# Side-chain swaps in a minibinder against a bacterial ABC transporter

Target, from a bacterial ABC transporter: MDEVVRLEHIYKEIEGRVILKDVNFSVYKGEIFSIIGGSGSGKTSITKLIVGLWKPTKGKVLVFRKNVPELSGLELDELRKNIGYVFQEGALFDSYRVWENVVFYYLEHGKHNKEELRKMALENLKLVNVDESVLDLYPSELFGGMRKRVAIARAIATRPQLIIYDEPTSGLDPITSRVIDKLILELRNKTGTTSLVVTHDMISAFTISDRVMVIKNGEIIAIGKPDEVIDYPHPYIQEFVGAIKSCLKHAKV

Starting binder, 66 residues: MSEARRELRRALRESYEFARKYGDEKFESIAEEIEFQAGLGNPEQKRVLTRILREKLEEREREYRR

A model of the two together, with the target as the first chain:
């Protein structure tokens, strides 16, 4: 199997506080892999390690078979070109139009004319089910899940091998959250991209993922298929998932 | 190292120092997002992201002065 991400014996401490404790897992090409945990679980720290914003205290972080902490600044930049990152805040550039945000990394003097860039922007917006009516709007004119979908369009515009979604349904109503869930599935099916989802939205994670990982206090509790994890004999998981178990069975597509 | 890259590093350092001083985790996250995105960009794009970061830092500074 082709590994896109592998964490080997990862420890992370910040000012004496243990954030991650012997974390080991892999994410395989083309899968949707979700990391589930509460506040302070360490789930966001994992994404920072993967993209090289943080360095581990111990262990290896292999992304595209390269140990990220060992990369030079230029090598890290090159690796990041193959990663799309949809941040929880998802800050679109407010002084730029939607189409300019989507193709921001292609806005080079003399390389492309405006019509080529607008066409490229529309192609990516169509992948996230957004039509041409928003091209000339500014981010402040977008509502609901539209800002999130435009942020996803920007993240996929470079055709990355890996997309990281940080809390993609946070702050959205249940209907819009389901739309985003379907979009993540559709993007994987259309493009074959590998998806890493970090979330506390249990319905989303168990609905869309090929595998889920439950993390608490910096330690992995369980990894597996949704069907395997939902019934995993651990008090944290049983309490955590038991109340929504029948709902998850009916929500599965 | 290009001038755009040096200017960005300075703005990032100032932003992280500010965020740490006031325990501003949300602003620290915004700076981290900009750091990631700047790695994808050419010198012109790095200058744009540096300007955006400095504008956000100024906004946060005004909020803490109140």
């Amino acid at each position: 199997m082709d590994e896109v991400v592998r964490l080997e014996h990862i420890y992370k401490e910040i000012e004496g506080r243990v954030i991650l404790k012997d974390v080991n897992f892999s994410v395989y090409k083309g899968e949707i892999f979700s990391i589930i945990g509460g506040s302070g679980s360490g789930k966001t720290s994992i994404t920072k390690l993967i993209v090289g914003l943080w360095k581990p205290t111990k262990g290896k972080v292999l992304v595209f078979r390269k140990n990220v902490p060992e990369l030079s600044g230029l090598e890290l930049d090159e690796l990041r070109k193959n990663i799309g990152y949809v941040f929880q805040e998802g800050a679109l550039f407010d002084s730029y139009r939607v189409w300019e945000n989507v193709v921001f990394y292609y806005l080079e003097h003399g390389k492309h004319n405006k019509e080529e860039l607008r066409k490229m922007a529309l192609e990516n917006l169509k992948l996230v089910n957004v039509d041409e009516s928003v091209l000339d709007l500014y981010p402040s004119e977008l509502f609901g899940g539209m800002r999130k979908r435009v942020a996803i369009a920007r993240a996929i515009a470079t055709r990355p091998q890996l997309i990281i979604y940080d809390e993609p349904t946070s702050g959205l109503d249940p209907i819009t959250s389901r739309v985003i869930d379907k979009l993540i599935l559709e993007l994987r099916n259309k493009t074959g991209t590998t998806s890493l989802v970090v979330t506390h939205d249990m319905i989303s994670a168990f609905t869309i993922s090929d595998r889920v990982m439950v993390i608490k206090n910096g330690e992995i509790i369980a990894i597996g298929k949704p069907d395997e994890v939902i019934d995993y004999p651990h008090p944290y998981i049983q309490e955590f998932v038991g109340a929504i178990k029948s709902c998850l069975k009916h929500a599965k597509v | 190292m290009s001038e755009a890259r040096r200017e960005l590093r300075r703005a990032l350092r100032e932003s992280y120092e500010f965020a740490r001083k006031y325990g501003d985790e949300k602003f620290e996250s915004i700076a981290e997002e900009i750091e990631f995105q700047a790695g994808l960009g050419n010198p012109e794009q790095k200058r744009v992201l540096t300007r955006i970061l400095r504008e956000k830092l100024e906004e946060r500074e005004r909020e803490y002065r109140r």

The binder meets the target mainly through its second and third helices. Binder F36 sits among target V51, R80, I83, Y85 and F87, while binder V48, L49 and I52 cover an aromatic patch of target F93, Y96 and F104. Binder E32 and E33 form salt bridges with target K48 and R154, respectively.

All structures and outcomes here are computed, and none has been checked by experiment. Each mutant is made from and compared with the working design, the best sequence so far. Residues belong to the binder unless marked as the target's.

## Mutant 1: R5M and E35D

R5M with E35D leaves predicted binding about the same. In the first helix, M5 gives up the arginine's faint contact with target G73 and L74. The shorter D35 still rests against target L53 and adds a backbone hydrogen bond to target R80, but E32 loses its hold on target L53 and W54. These changes may cancel, and neither swap is kept.

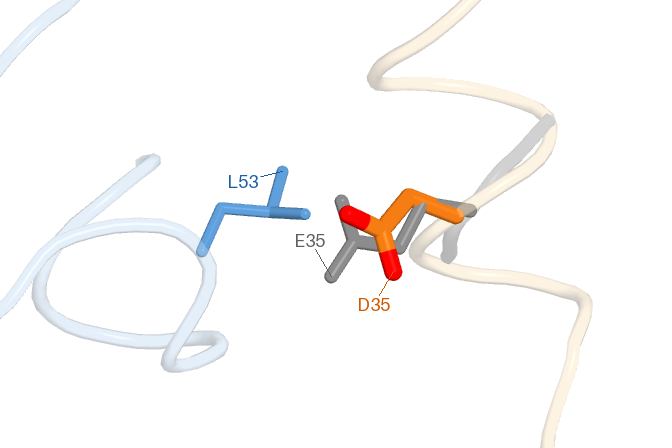
E35D beside target L53, with the old side chain gray, the new one orange and the target blue. In every panel, a dashed line is a polar contact in that particular model; the text follows the consensus of the predictions, so the two can differ.

## Mutant 2: F36Q and Q37S

F36Q and Q37S bring a large predicted loss. Q36 hydrogen-bonds to target R80 but no longer reaches target I83, Y85 or F87, and S37 falls short of target F93. A polar bond seems a poor substitute for an aromatic ring in this largely hydrophobic pocket, though either swap could contribute.

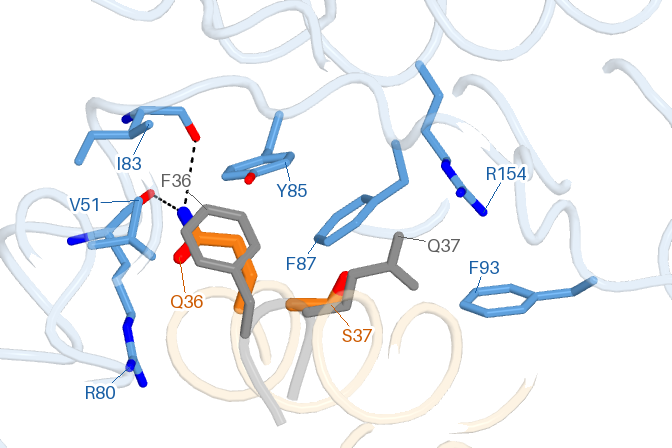
F36Q and Q37S among target V51, R80, I83, Y85, F87 and F93.

## Mutant 3: E32I and E35F

With E32I and E35F, predicted binding is much weaker. Both new side chains lie against target L53, but I32 cannot make the glutamate's salt bridge to target K48 or its hydrogen bond to target W54. The added hydrophobic surface apparently fails to repay those polar contacts.

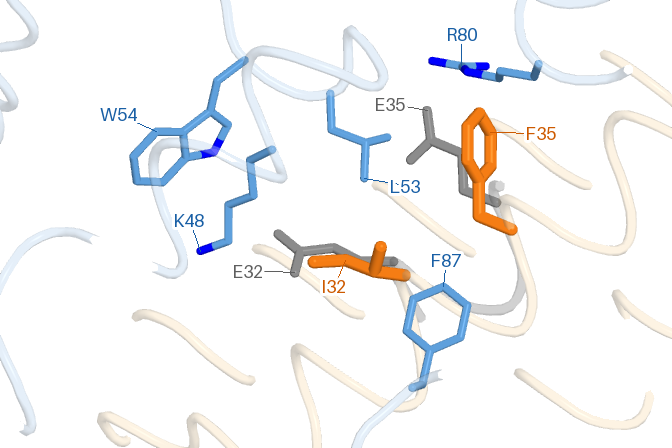
E32I and E35F with target K48, L53, W54, R80 and F87.

## Mutant 4: R5T and I52V

R5T plus I52V makes little predicted difference. T5 has no lasting contact with the target, and V52, a methyl group shorter than isoleucine, slips away from target F93. Neither old contact appears essential here. The starting sequence remains the working design.

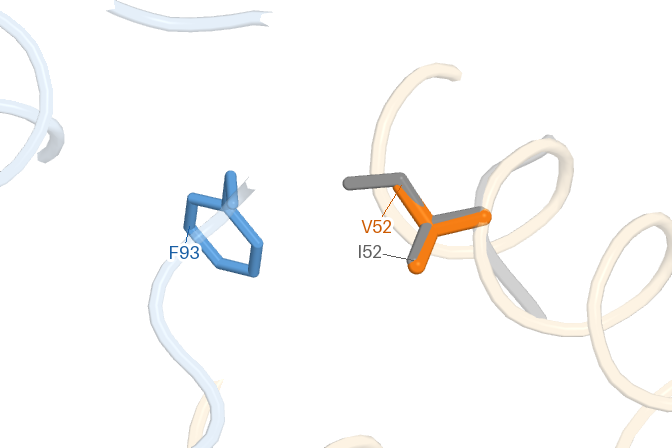
I52V next to target F93.

## Mutant 5: F36D and Q37R

F36D and Q37R weaken predicted binding sharply. The mutant cannot be placed reliably on the target, so its contacts are unknown. A plausible cause is the cost of burying an aspartate where the phenyl ring sits, and R37 may also be repelled by nearby target R154.

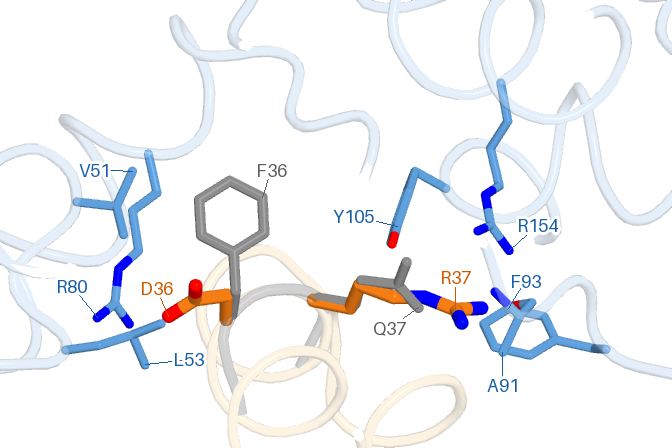
F36D and Q37R laid onto the working design's pose, near target V51, R80, F93 and R154.

## Mutant 6: E35R and I52R

E35R with I52R gives a predicted loss. R35 hydrogen-bonds to the backbone of target L53 but brings positive charge close to target R80, while R52 maintains contact with target F93. E33 also loses its salt bridge to target R154. Less favorable electrostatics may explain the result.

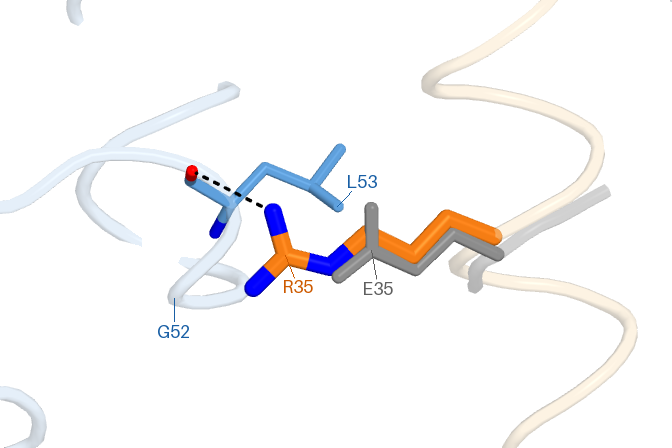
E35R alongside target G52 and L53.

## Mutant 7: E33Q and E35Q

Predicted binding holds level with E33Q and E35Q. The amides stay against target F87 and L53, respectively. Q33 gives up the salt bridge to target R154 and bonds to the target backbone at E89 instead of A91. Neither negative charge seems necessary, and the working design is unchanged.

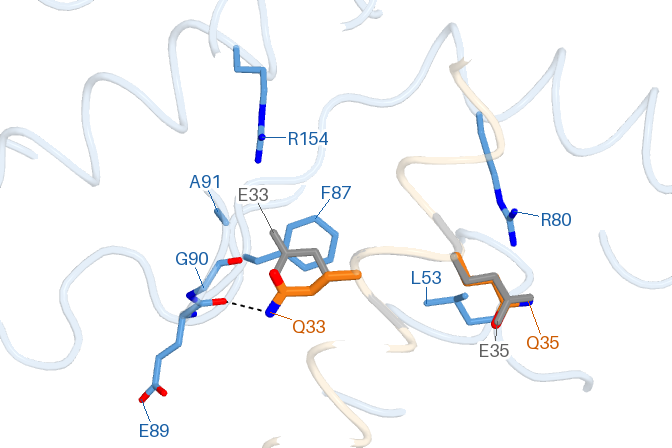
E33Q and E35Q with target L53, F87, E89, A91 and R154.

## Mutant 8: I34F and G41V

I34F and G41V produce a predicted gain. Neither original residue touches the target consistently. Now F34, on the second helix, meets target F93, and V41, in the following loop, lies against target F104 and Y105. Neighboring N42 also reaches target H109. Fuller coverage of the aromatic patch is the likely benefit, and both swaps enter the working design.

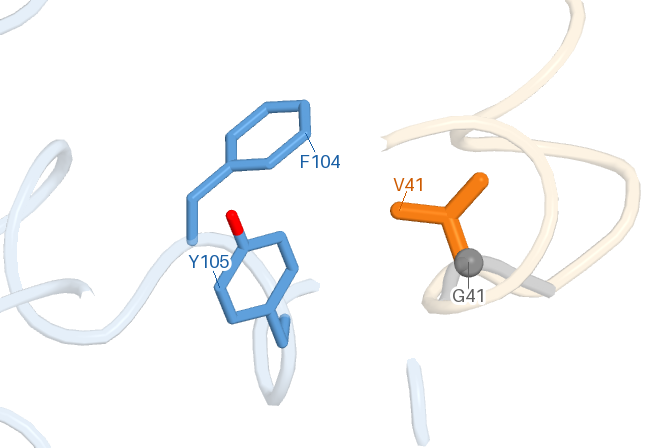
G41V beside target F104 and Y105.

## Mutant 9: G39S and E44R

With G39S and E44R, predicted binding is stronger. Near the end of the second helix, G39 only grazes the target, whereas S39 hydrogen-bonds to target D77 and R80. On the third helix, R44 makes little contact but removes a negative charge from beside target E108. New bonds and reduced repulsion could both help. Both swaps are carried forward.

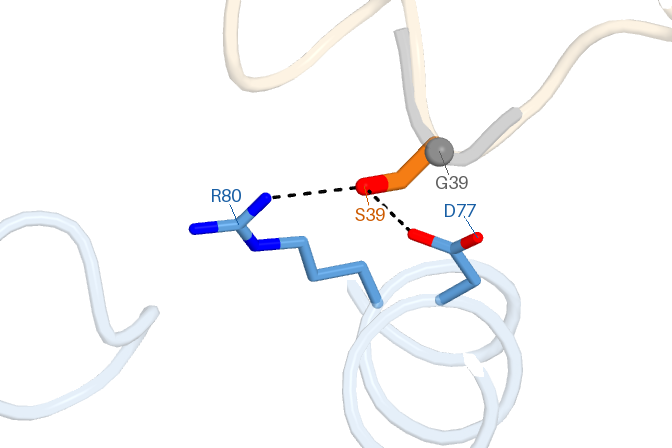
G39S with target D77 and R80.

## Mutant 10: R5K and F34E

R5K and F34E cause a large predicted loss. In the working design, R5 now forms a salt bridge with target D77, which K5 does not maintain despite its charge. E34 barely reaches target F93, the binder shifts, and S39 loses its hydrogen bonds. Either swap may be unseating the helices.

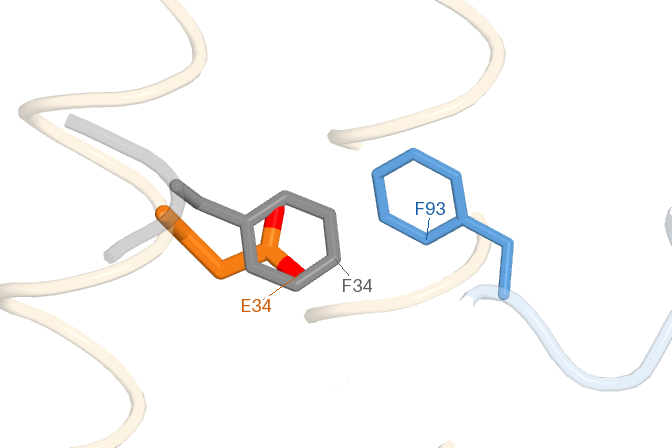
F34E next to target F93.

## Mutant 11: R5Q and S39Q

Predicted binding falls steeply with R5Q and S39Q. Neutral Q5 loses the salt bridge to target D77. Q39 still touches target R80 but makes neither of the serine's hydrogen bonds, perhaps because it is too long. Both positions let go of target D77, which may account for the loss.

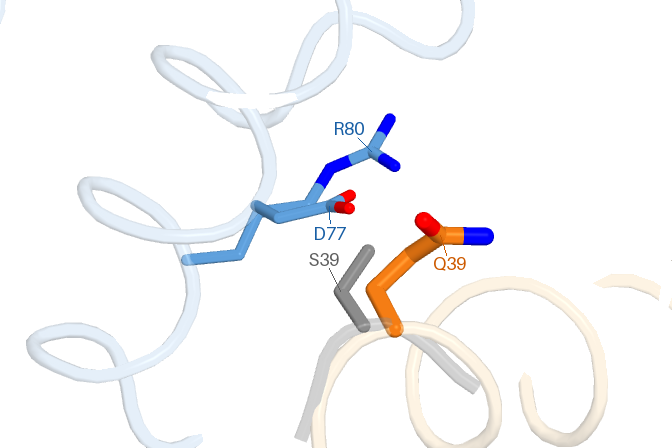
S39Q near target D77 and R80.

## Mutant 12: F36Y and L49F

F36Y paired with L49F is predicted to bind much more weakly. Y36 stays in the pocket and even hydrogen-bonds to the backbone of target I83. However, F49 loses target F104, S39 loses target D77, and V48 loses target Y96. The extra bulk at one or both positions may spoil the surrounding fit.

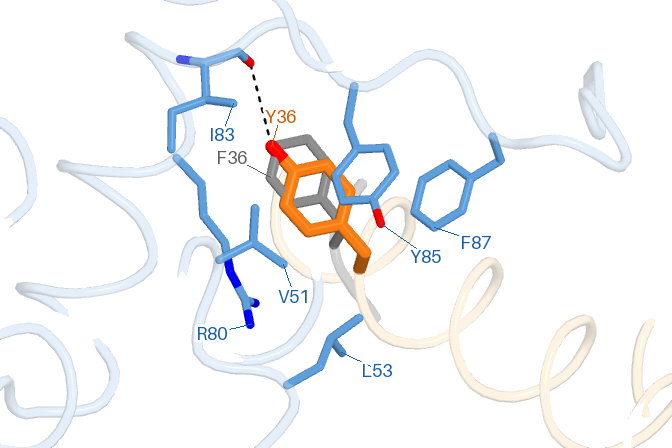
F36Y among target V51, L53, R80, I83, Y85 and F87.

## Mutant 13: E35A and Q37M

E35A and Q37M are roughly neutral for predicted binding. A35 gives up most of the contact with target L53, while M37 keeps the glutamine's contact with target Y105 and adds target F93. The trade may be even, or both changes may matter little. Neither is adopted.

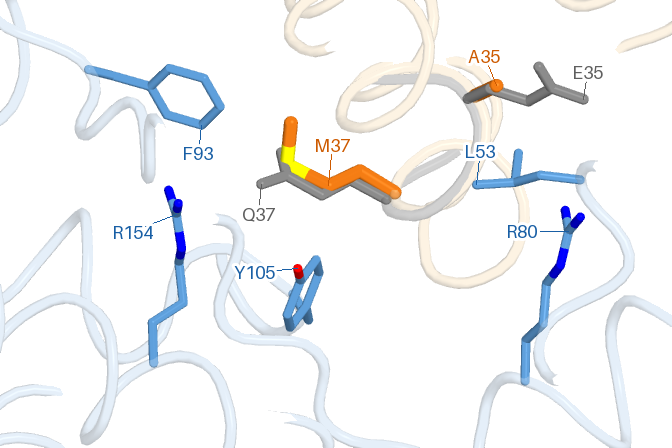
E35A and Q37M with target L53, R80, F93 and Y105.

## Mutant 14: F34D and I52T

A large predicted loss follows F34D and I52T. Both old side chains rest on target F93, but D34 leaves it and T52 only brushes it. V48 also parts from target F104, and E33 loses its polar bonds. As with F34E, replacing the ring with an acid probably suits this aromatic surface poorly, though neither mutant isolates that change.

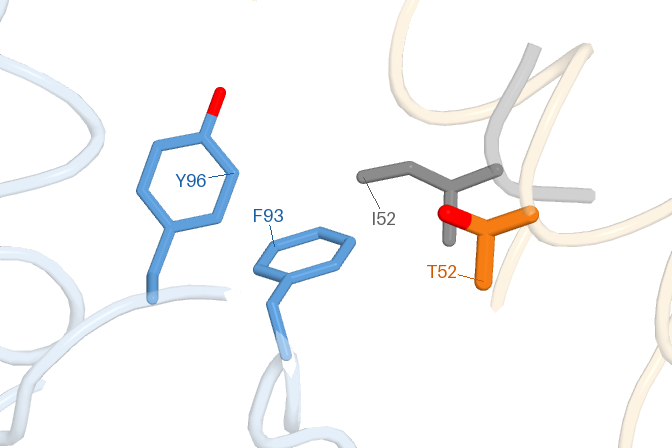
I52T beside target F93 and Y96.

## Mutant 15: E33S and N42G

E33S and N42G strengthen predicted binding. S33 stays against target F87 without the salt bridge to target R154, and G42 drops a hydrogen bond to the backbone of target E108. Those losses do not explain the gain, but adjustments nearby might: Q37 now touches target F87 and hydrogen-bonds to target Y105, and R44 gains a backbone hydrogen bond to target E108, although Q45 loses bonds to target F104 and L107. Both swaps join the working design.

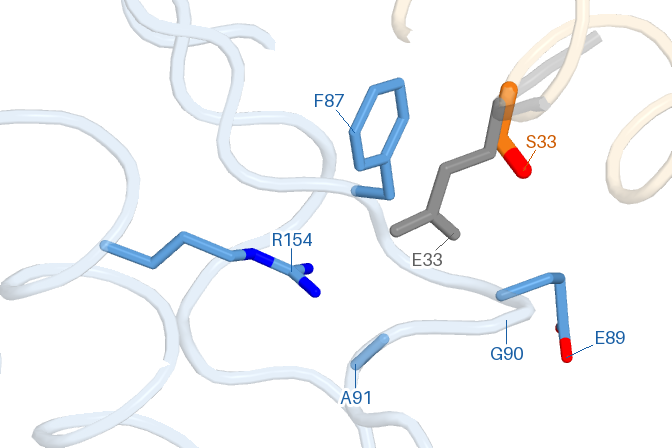
E33S near target F87, E89, G90, A91 and R154.

## Mutant 16: I30R and L49A

With I30R and L49A, predicted binding is weaker. I30 sits against target E89, whereas R30 only skims target E89 and D94 despite its complementary charge. A49 is too short to span target F93 and F104 as leucine does. The lost packing probably outweighs new polar contacts, including a salt bridge from R5 to target D77, and the swaps are not kept.

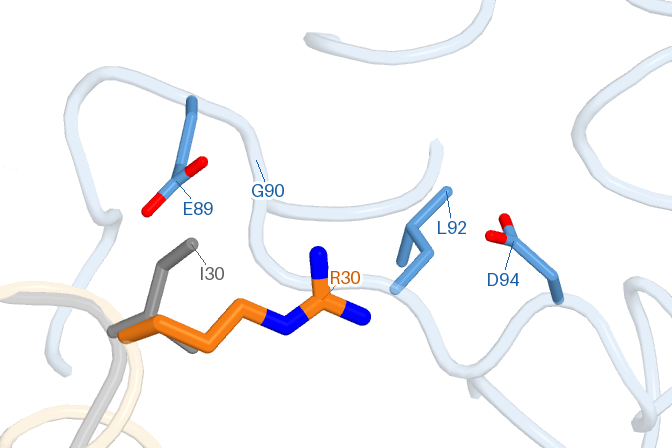
I30R with target E89, G90, L92 and D94.

## The final design

Mutant 15 is the best design overall, combining E33S, I34F, G39S, G41V, N42G and E44R. Its interface is modelled with confidence, and its predicted binding is far stronger than that of the start.

Final sequence: MSEARRELRRALRESYEFARKYGDEKFESIAESFEFQASLVGPRQKRVLTRILREKLEEREREYRR

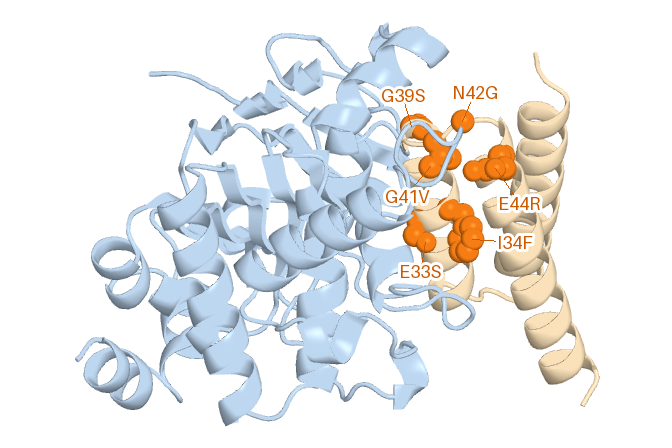
The final complex, with the target pale blue, the binder pale orange and side chains that differ from the start as orange spheres.

## What this target wants from a binder

The predictions favor a well-fitted hydrophobic center with polar contacts around it. Because the swaps come in pairs, preferences at single positions are inferences.

Phenylalanine is favored at binder position 36, in the pocket lined by target V51, I83, Y85 and F87. The aromatic surface of target F93, Y96, F104 and Y105 suits a ring at 34 and aliphatic side chains such as L40, V41, V48 and L49. Position 52 accepts isoleucine or valine.

Around that center, the predictions favor glutamate at 32 for target K48, a small hydrogen-bonding serine at 39 for target D77 and R80, and arginine over glutamate at 44 beside target E108. Serine at 33 and glycine at 42 do well together, so the salt bridge to target R154 looks dispensable. Position 35 tolerates aspartate, glutamine or alanine. R5 seems replaceable in the starting sequence but may be worth keeping where it can reach target D77.

The changes to avoid, by these predictions, are a polar or charged replacement for F36, an acid at 34, a hydrophobic pair at 32 and 35, a longer side chain at 39, positive charge at 35 beside target R80, and anything much smaller or bulkier than leucine at 49.